Ranking nanobody variants against a polyubiquitin-like protein

The target, a polyubiquitin-like protein from jawed vertebrates, or possibly one domain of it: MGKIFQVIIYGLRDEKIIIDLGSTEEEMNNTTVLELKTKIVLRLPGNSDSPEDLRLIFANKELKDSAKLSDYQIKDNSVILMILRLPGKN

The starting nanobody: QLQLVESGGGLVQAGGSMRLSCAASGSISDYSMGWHRQAPGKQRELVAAIPEEDTYYDDSVKGRFTISRDNTKNTVYLQMNSLKVEDTAVYYCARFDVTPGAYRTYWGQGTQVTVSS

Here is the predicted structure of the unmutated complex.
């Protein structure tokens, strides 16, 4: 018995993106932060081509690429802030 | 109740410089901070953000503005160089709060920056 598991991504420029993470809790729990970043980048217009340029913050903690969403207790409809990583210098 | 108080605004000639300060009544150490601006009749827009030590700038100010923070003083700064008339706006300090179920932005009252030609 499945439903759509999702997270809600906000950006600093009033972006709001809902990302589908699968139809089972197991699919969501096993999603890595890097996989989530990849899904987000595909939804962004313009020149945000690399997941590594994206920072994700949940409960005021930055998420590490290799971790799973469940490592941060991210659940269905969790809210995540995204911030584009600055290039090394202006 | 978090309060953010901006200061340092005023009138400046084009090509000039100005430094804005934002004093917070509580800790900023674990939070992303930013500056937005709103020109008359326009929507508030992001100018710069500082998640922790990394910085983000809108393209219109990149290379001219520098955001920084002093977590021990709970203060965020915006150094503005090479100011242009189009930089004229009310500048607002922001703290971005991300809880598991919500995203909220806390705003200051704003400080006016006027760039004359």
């Amino acid at each position: 018995m499945g439903k759509i598991f999702q997270v809600i991504i906000y950006g600093l420029r009033d972006e709001k993106i809902i990302i589908d993470l699968g139809s089972t809790e197991e699919e969501m729990n096993n999603t890595t932060v890097l996989e989530l970043k990849t899904k987000i980048v595909l939804r962004l217009p313009g020149n945000s081509d690399s997941p590594e340029d994206l920072r994700l913050i949940f409960a005021n903690k930055e998420l590490k690429d290799s971790a799973k969403l469940s490592d941060y207790q991210i659940k269905d409809n969790s809210v995540i802030l995204m911030i584009l990583r600055l290039p090394g210098k202006n | 109740q978090l309060q953010l108080v901006e200061s340092g605004g005023g009138l400046v000639q084009a090509g000039g410089s100005m430094r804005l300060s934002c004093a917070a009544s509580g800790s900023i150490s674990d939070y992303s901070m930013g500056w937005h601006r709103q020109a008359p009749g326009k929507q508030r827009e992001l100018v710069a953000a500082i998640p922790e030590e990394d910085t983000y700038y809108d393209d219109s100010v990149k290379g001219r503005f520098t955001i920084s923070r002093d977590n021990t003083k709970n203060t965020v700064y915006l150094q503005m160089n090479s100011l242009k008339v189009e930089d004229t706006a009310v500048y607002y300090c922001a703290r971005f709060d991300v809880t598991p179920g919500a995203y909220r932005t806390y705003w200051g009252q704003g400080t006016q920056v006027t760039v004359s030609s």

The site spans target strands carrying Tyr10, Arg55, Ile57, Val79, Leu81 and Ile83, and loops carrying Leu12, Arg13, Phe58 to Asn60, Glu62 and Arg85. Each chain is numbered sequentially, without an antibody numbering scheme. Every structure, and every gain, loss or tie, is a computational estimate rather than a measurement. Each mutant makes its replacements in the current lead, initially the starting nanobody.

What does Asp54 to Glu do in CDR2? The mutant is about as likely to bind, by the model, and the current lead stays. Asp54 rests against target Arg55 in a salt bridge, whereas the longer Glu pairs with target Arg85, apparently an even trade.

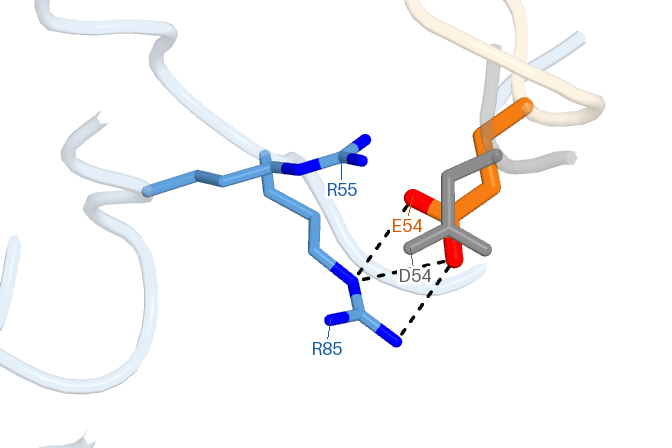
Asp54 to Glu, with the old side chain gray, the new one orange, and target Arg55 and Arg85 blue. Only one of the repeated predictions is pictured each time, with dashes for its possible hydrogen bonds; a bond that most other predictions lack is treated as absent in the text.

How does Pro51 to Tyr, also in CDR2, fare? It gives a better predicted binder, which becomes the current lead. Tyr keeps proline's contacts with target Arg55 and Ile83, reaches target Ile57 and adds a backbone hydrogen bond to that arginine. The larger ring probably covers this partly hydrophobic surface more fully.

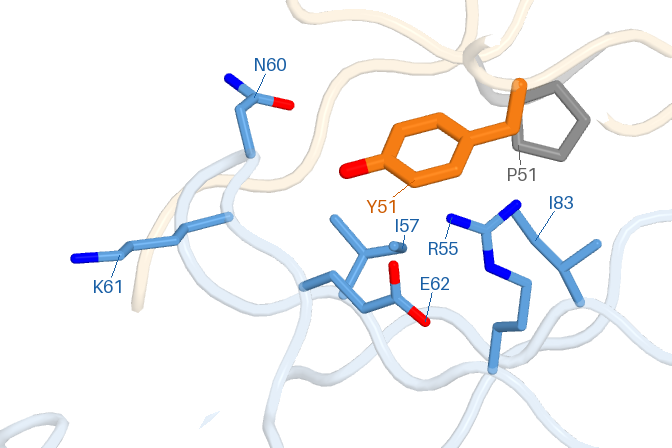
Pro51 to Tyr, with target Arg55, Ile57, Glu62 and Ile83.

What follows from Tyr31 to Thr in CDR1 with Tyr56 to Gln in CDR2? The mutant is a poorer predicted binder. Thr31 gives up tyrosine's contact with target Asn60, to which binder Val98 also loses a hydrogen bond. Tyr56 lies along target Ile83 to Leu86, while Gln only hydrogen-bonds to the target's Leu84 backbone. Either replacement could be responsible.

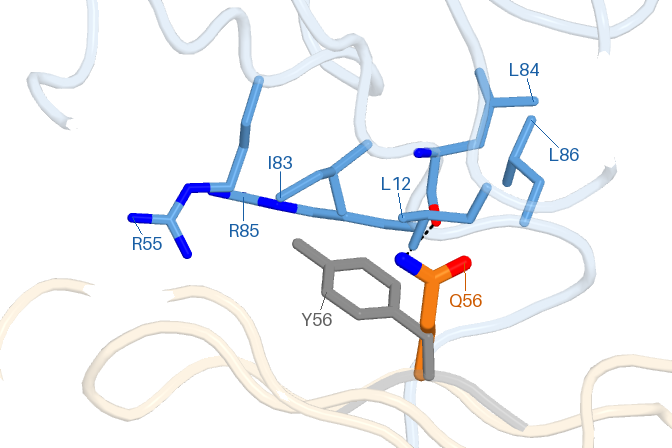
Tyr56 to Gln, with target Ile83, Leu84, Arg85 and Leu86.

What about Thr55 to Ser in CDR2 with Val98 to Tyr in CDR3? By the model, binding is far less likely. In the current lead, Thr55 hydrogen-bonds to the backbone of target Asn90, and Val98 sits on target Val79 and Leu81 while pairing backbones with target Asn60. The mutant cannot be placed reliably, so crowding by the bulky tyrosine is only a guess.

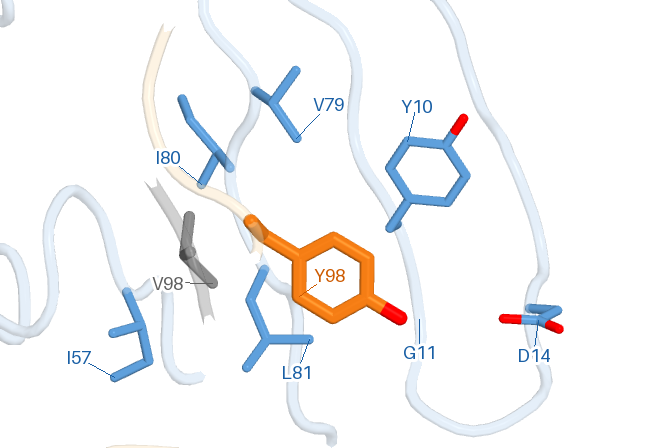
Val98 to Tyr, with target Tyr10, Ile57, Val79 and Leu81.

How does Tyr56 to Asp compare? This far better predicted binder becomes the current lead. Asp exchanges the ring's contacts along target Ile83 to Leu86 for a salt bridge with target Arg13, taking over from binder Asp58. Binder Tyr57 gains a backbone hydrogen bond to that arginine, and binder Asp54 settles against target Arg85. A short acid here seems to seat CDR2 better among the target's positive charges.

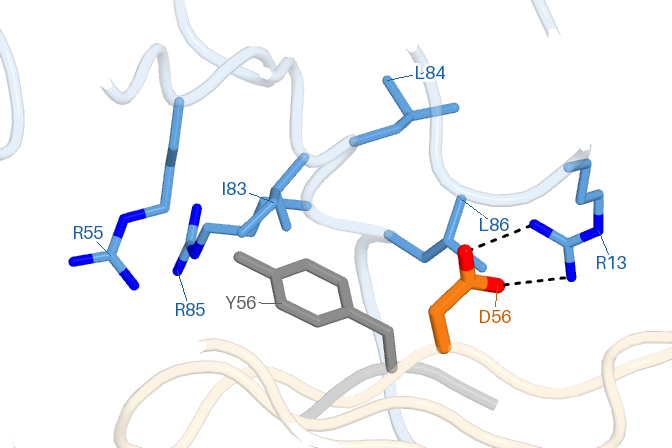
Tyr56 to Asp, with target Arg13 and Ile83 to Leu86.

What does Tyr31 to Thr do alone? It makes binding far less likely, by the model. Tyr31 leans on target Asn60, and with Thr no dependable arrangement of the complex emerges. The ring may brace that target loop, and its loss may also have contributed to the earlier paired result.

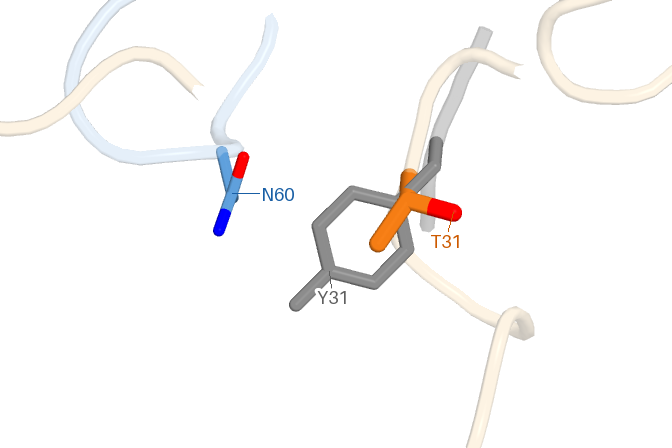
Tyr31 to Thr, with target Asn60.

What comes of Tyr103 to Arg in CDR3? The result is a far poorer predicted binder. Tyr touches target Tyr10 and Leu81. Arg keeps the former, hydrogen-bonds to the target's Gly11 backbone and forms a salt bridge with target Asp14. These polar links apparently cannot replace a ring against the hydrophobic leucine.

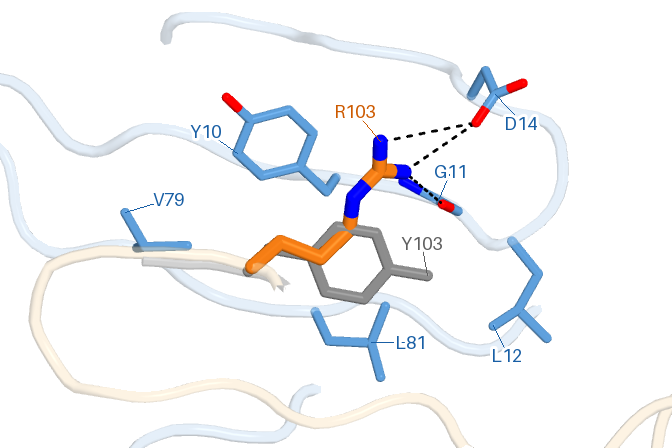
Tyr103 to Arg, with target Tyr10, Gly11, Asp14 and Leu81.

How does Phe96 to Leu in CDR3 turn out? The mutant is much less likely to bind, by the model. Phe contacts target Leu12, but Leu meets target Tyr10 and the nanobody shifts. Binder Tyr31 leaves target Asn60, binder Val98 loses its backbone pairing there, and binder Pro100 leaves target Ala59. A flat ring at 96 may help set the whole orientation.

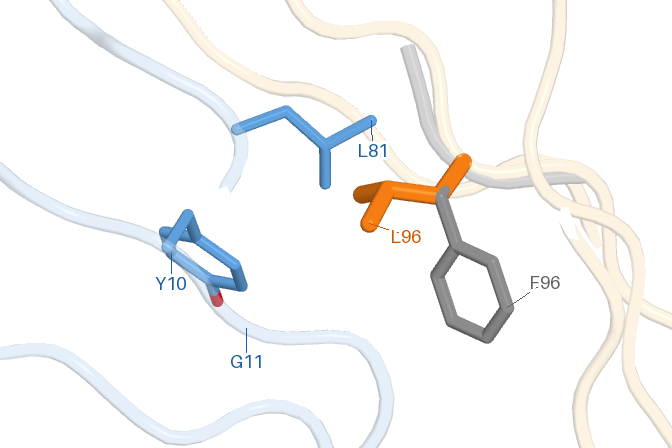
Phe96 to Leu, with the old binder laid onto the new pose beside target Tyr10, Gly11 and Leu81.

What if Asp54 to Asn accompanies Phe96 to Asn? That yields a much poorer predicted binder. Asp54's salt bridges with target Arg55 and Arg85 give way to a hydrogen bond with the former and contact with target Ile83. Asn96 loses target Leu12, and the nanobody moves. Both the missing charge and the missing ring may matter.

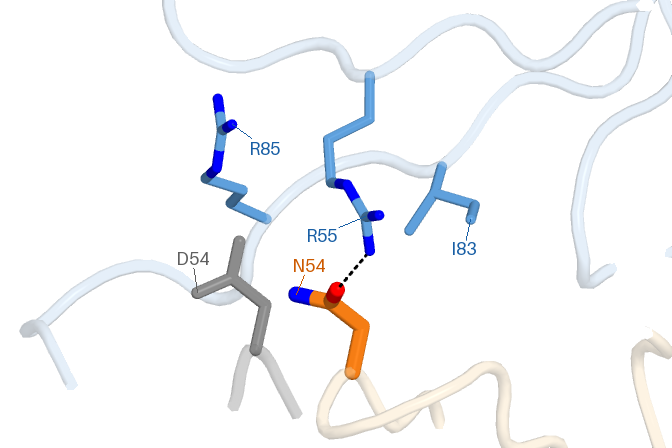
Asp54 to Asn, with target Arg55, Ile83 and Arg85.

Where does Thr55 to Met rank? It is about as good a predicted binder, and the current lead is kept. Thr only grazes target Leu86, as Met does target Lys89, so neither seems to contribute much.

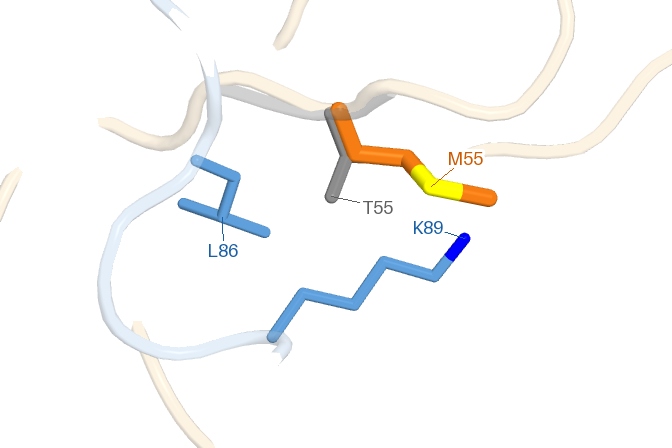
Thr55 to Met, with target Leu86 and Lys89.

What happens with Glu52 to Asn in CDR2 and Pro100 to Glu in CDR3? By the model, this mutant is far less likely to bind. Asn52 removes a like charge near target Glu62 but forfeits a salt bridge with target Arg55. Glu100 keeps proline's contact with target Phe58 and its backbone bond with target Val79, but no longer rests on target Ala59. Lost charge pairing or lost loop rigidity could explain the drop.

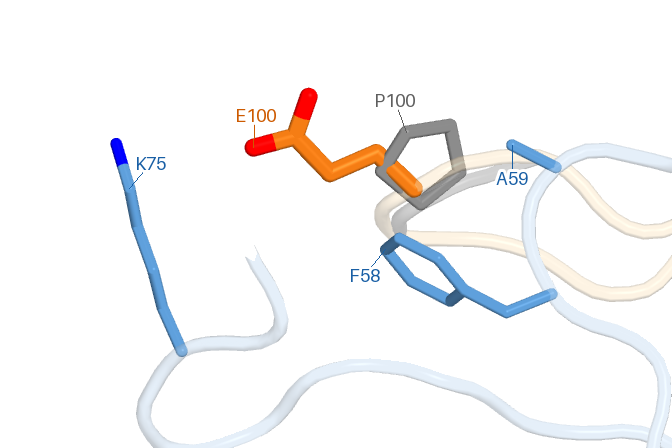
Pro100 to Glu, with target Phe58, Ala59 and Lys75.

How do Phe96 to His and Gly101 to Asn fare together in CDR3? The mutant is more likely to bind, by the model, and becomes the current lead. His keeps a ring against target Leu12, and Asn, like Gly, merely brushes target Val79. Binder Val98 gains contacts with target Ile57 and Ile80, which may explain the improvement, though neither replacement can be credited alone.

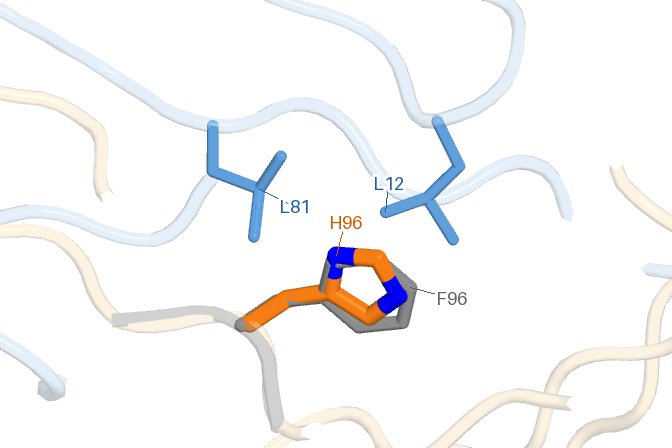
Phe96 to His, with target Leu12 and Leu81.

What of His96 to Leu with Asn101 to Ser? A far poorer predicted binder results. Position 101 stays at the fringe of target Val79, while Leu96 again trades target Leu12 for Tyr10. The nanobody shifts, parting its Tyr31 from target Asn60 and its Val98 from target Ile57. The resemblance to the single leucine mutant points to position 96.

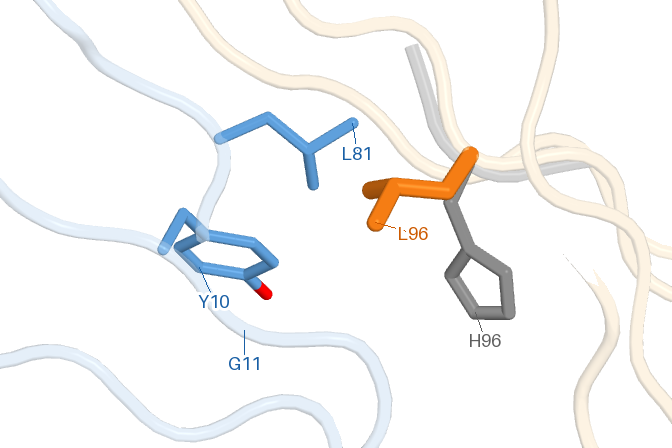
His96 to Leu, with the old binder laid onto the new pose beside target Tyr10, Gly11 and Leu81.

How does Asp58 to Ile in CDR2 with Tyr103 to Asn compare? Binding becomes much less likely, by the model. Asp58 hardly reaches target Arg13, and Ile finds no lasting partner. Asn103 loses the ring's packing against target Tyr10 and Leu81, and the nanobody moves, taking its His96 off target Leu12. Position 103 has more to lose and is the likelier cause.

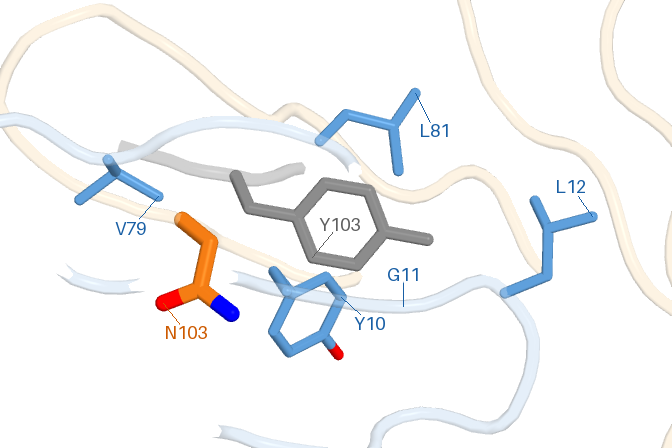
Tyr103 to Asn, with target Tyr10, Leu12, Val79 and Leu81.

What do Asp56 to Tyr and Asn101 to Thr produce? They give a poorer predicted binder. Tyr56 touches target Arg13 and Leu84 and hydrogen-bonds to the arginine, whose salt bridge returns to binder Asp58. Thr101, like Asn, skims target Val79. Binder Tyr57 and Val98 each lose a backbone hydrogen bond, and binder Tyr31 leaves target Asn60. This fits a preference for Asp at 56, although Thr101 may contribute.

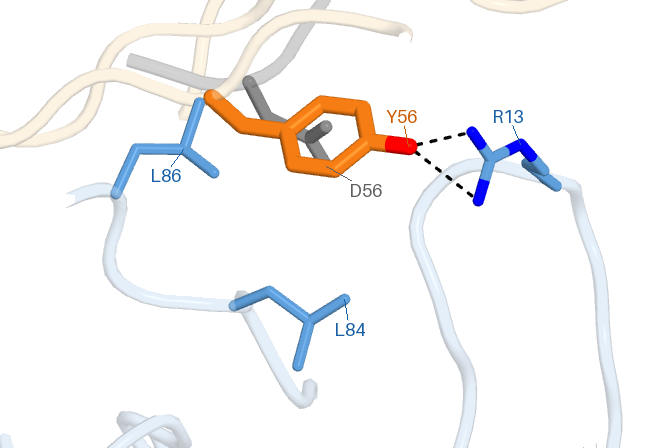
Asp56 to Tyr, with target Arg13, Leu84 and Leu86.

What does Tyr51 to Asn do? By the model, the mutant is far less likely to bind. Tyrosine's packing on target Arg55, Ile57 and Ile83 gives way to glancing contacts. The salt bridges from binder Glu52 to target Arg55 and from binder Asp54 to target Arg85 also disappear, suggesting that the ring helps position its acidic neighbors.

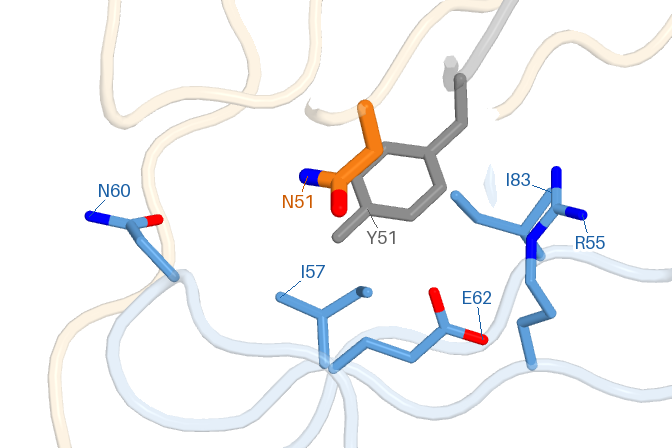
Tyr51 to Asn, with target Arg55, Ile57, Asn60, Glu62 and Ile83.

The best design carries Pro51 to Tyr, Tyr56 to Asp, Phe96 to His and Gly101 to Asn. It is a far better predicted binder than the start, with a confidently modelled interface.

Its sequence: QLQLVESGGGLVQAGGSMRLSCAASGSISDYSMGWHRQAPGKQRELVAAIYEEDTDYDDSVKGRFTISRDNTKNTVYLQMNSLKVEDTAVYYCARHDVTPNAYRTYWGQGTQVTVSS

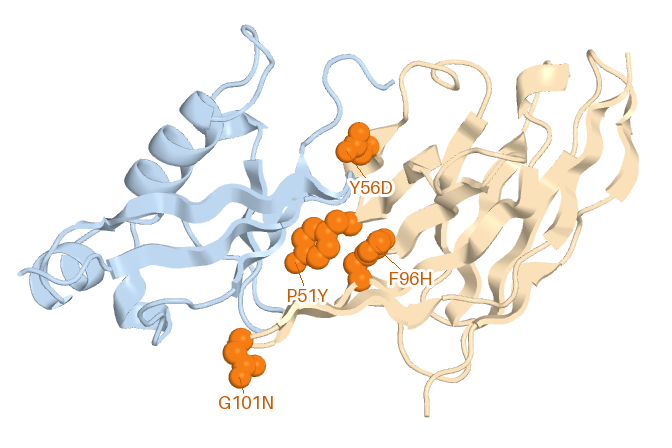
The whole final complex, with the target pale blue, the binder pale orange and side chains that differ from the start as orange spheres.

Against this target, the predictions favor rings over the largely hydrophobic surface and acids beside the arginines. In CDR2, that means Tyr51 on target Arg55, Ile57 and Ile83, Asp56 paired with target Arg13, and probably acids at 52 and 54 facing target Arg55 and Arg85. Elsewhere they favor Tyr31 against target Asn60, His or Phe at 96 against target Leu12, and Tyr103 across target Tyr10 and Leu81. The binder's compact Val98 and Pro100 supply packing and backbone hydrogen bonds, though the case for keeping them rests on paired replacements. Binder positions 55, 58 and 101 make little contact in the best design.

The predictions argue against small polar side chains at binder positions 31 and 51, Leu at 96, and giving up the ring at 103, even for a new salt bridge.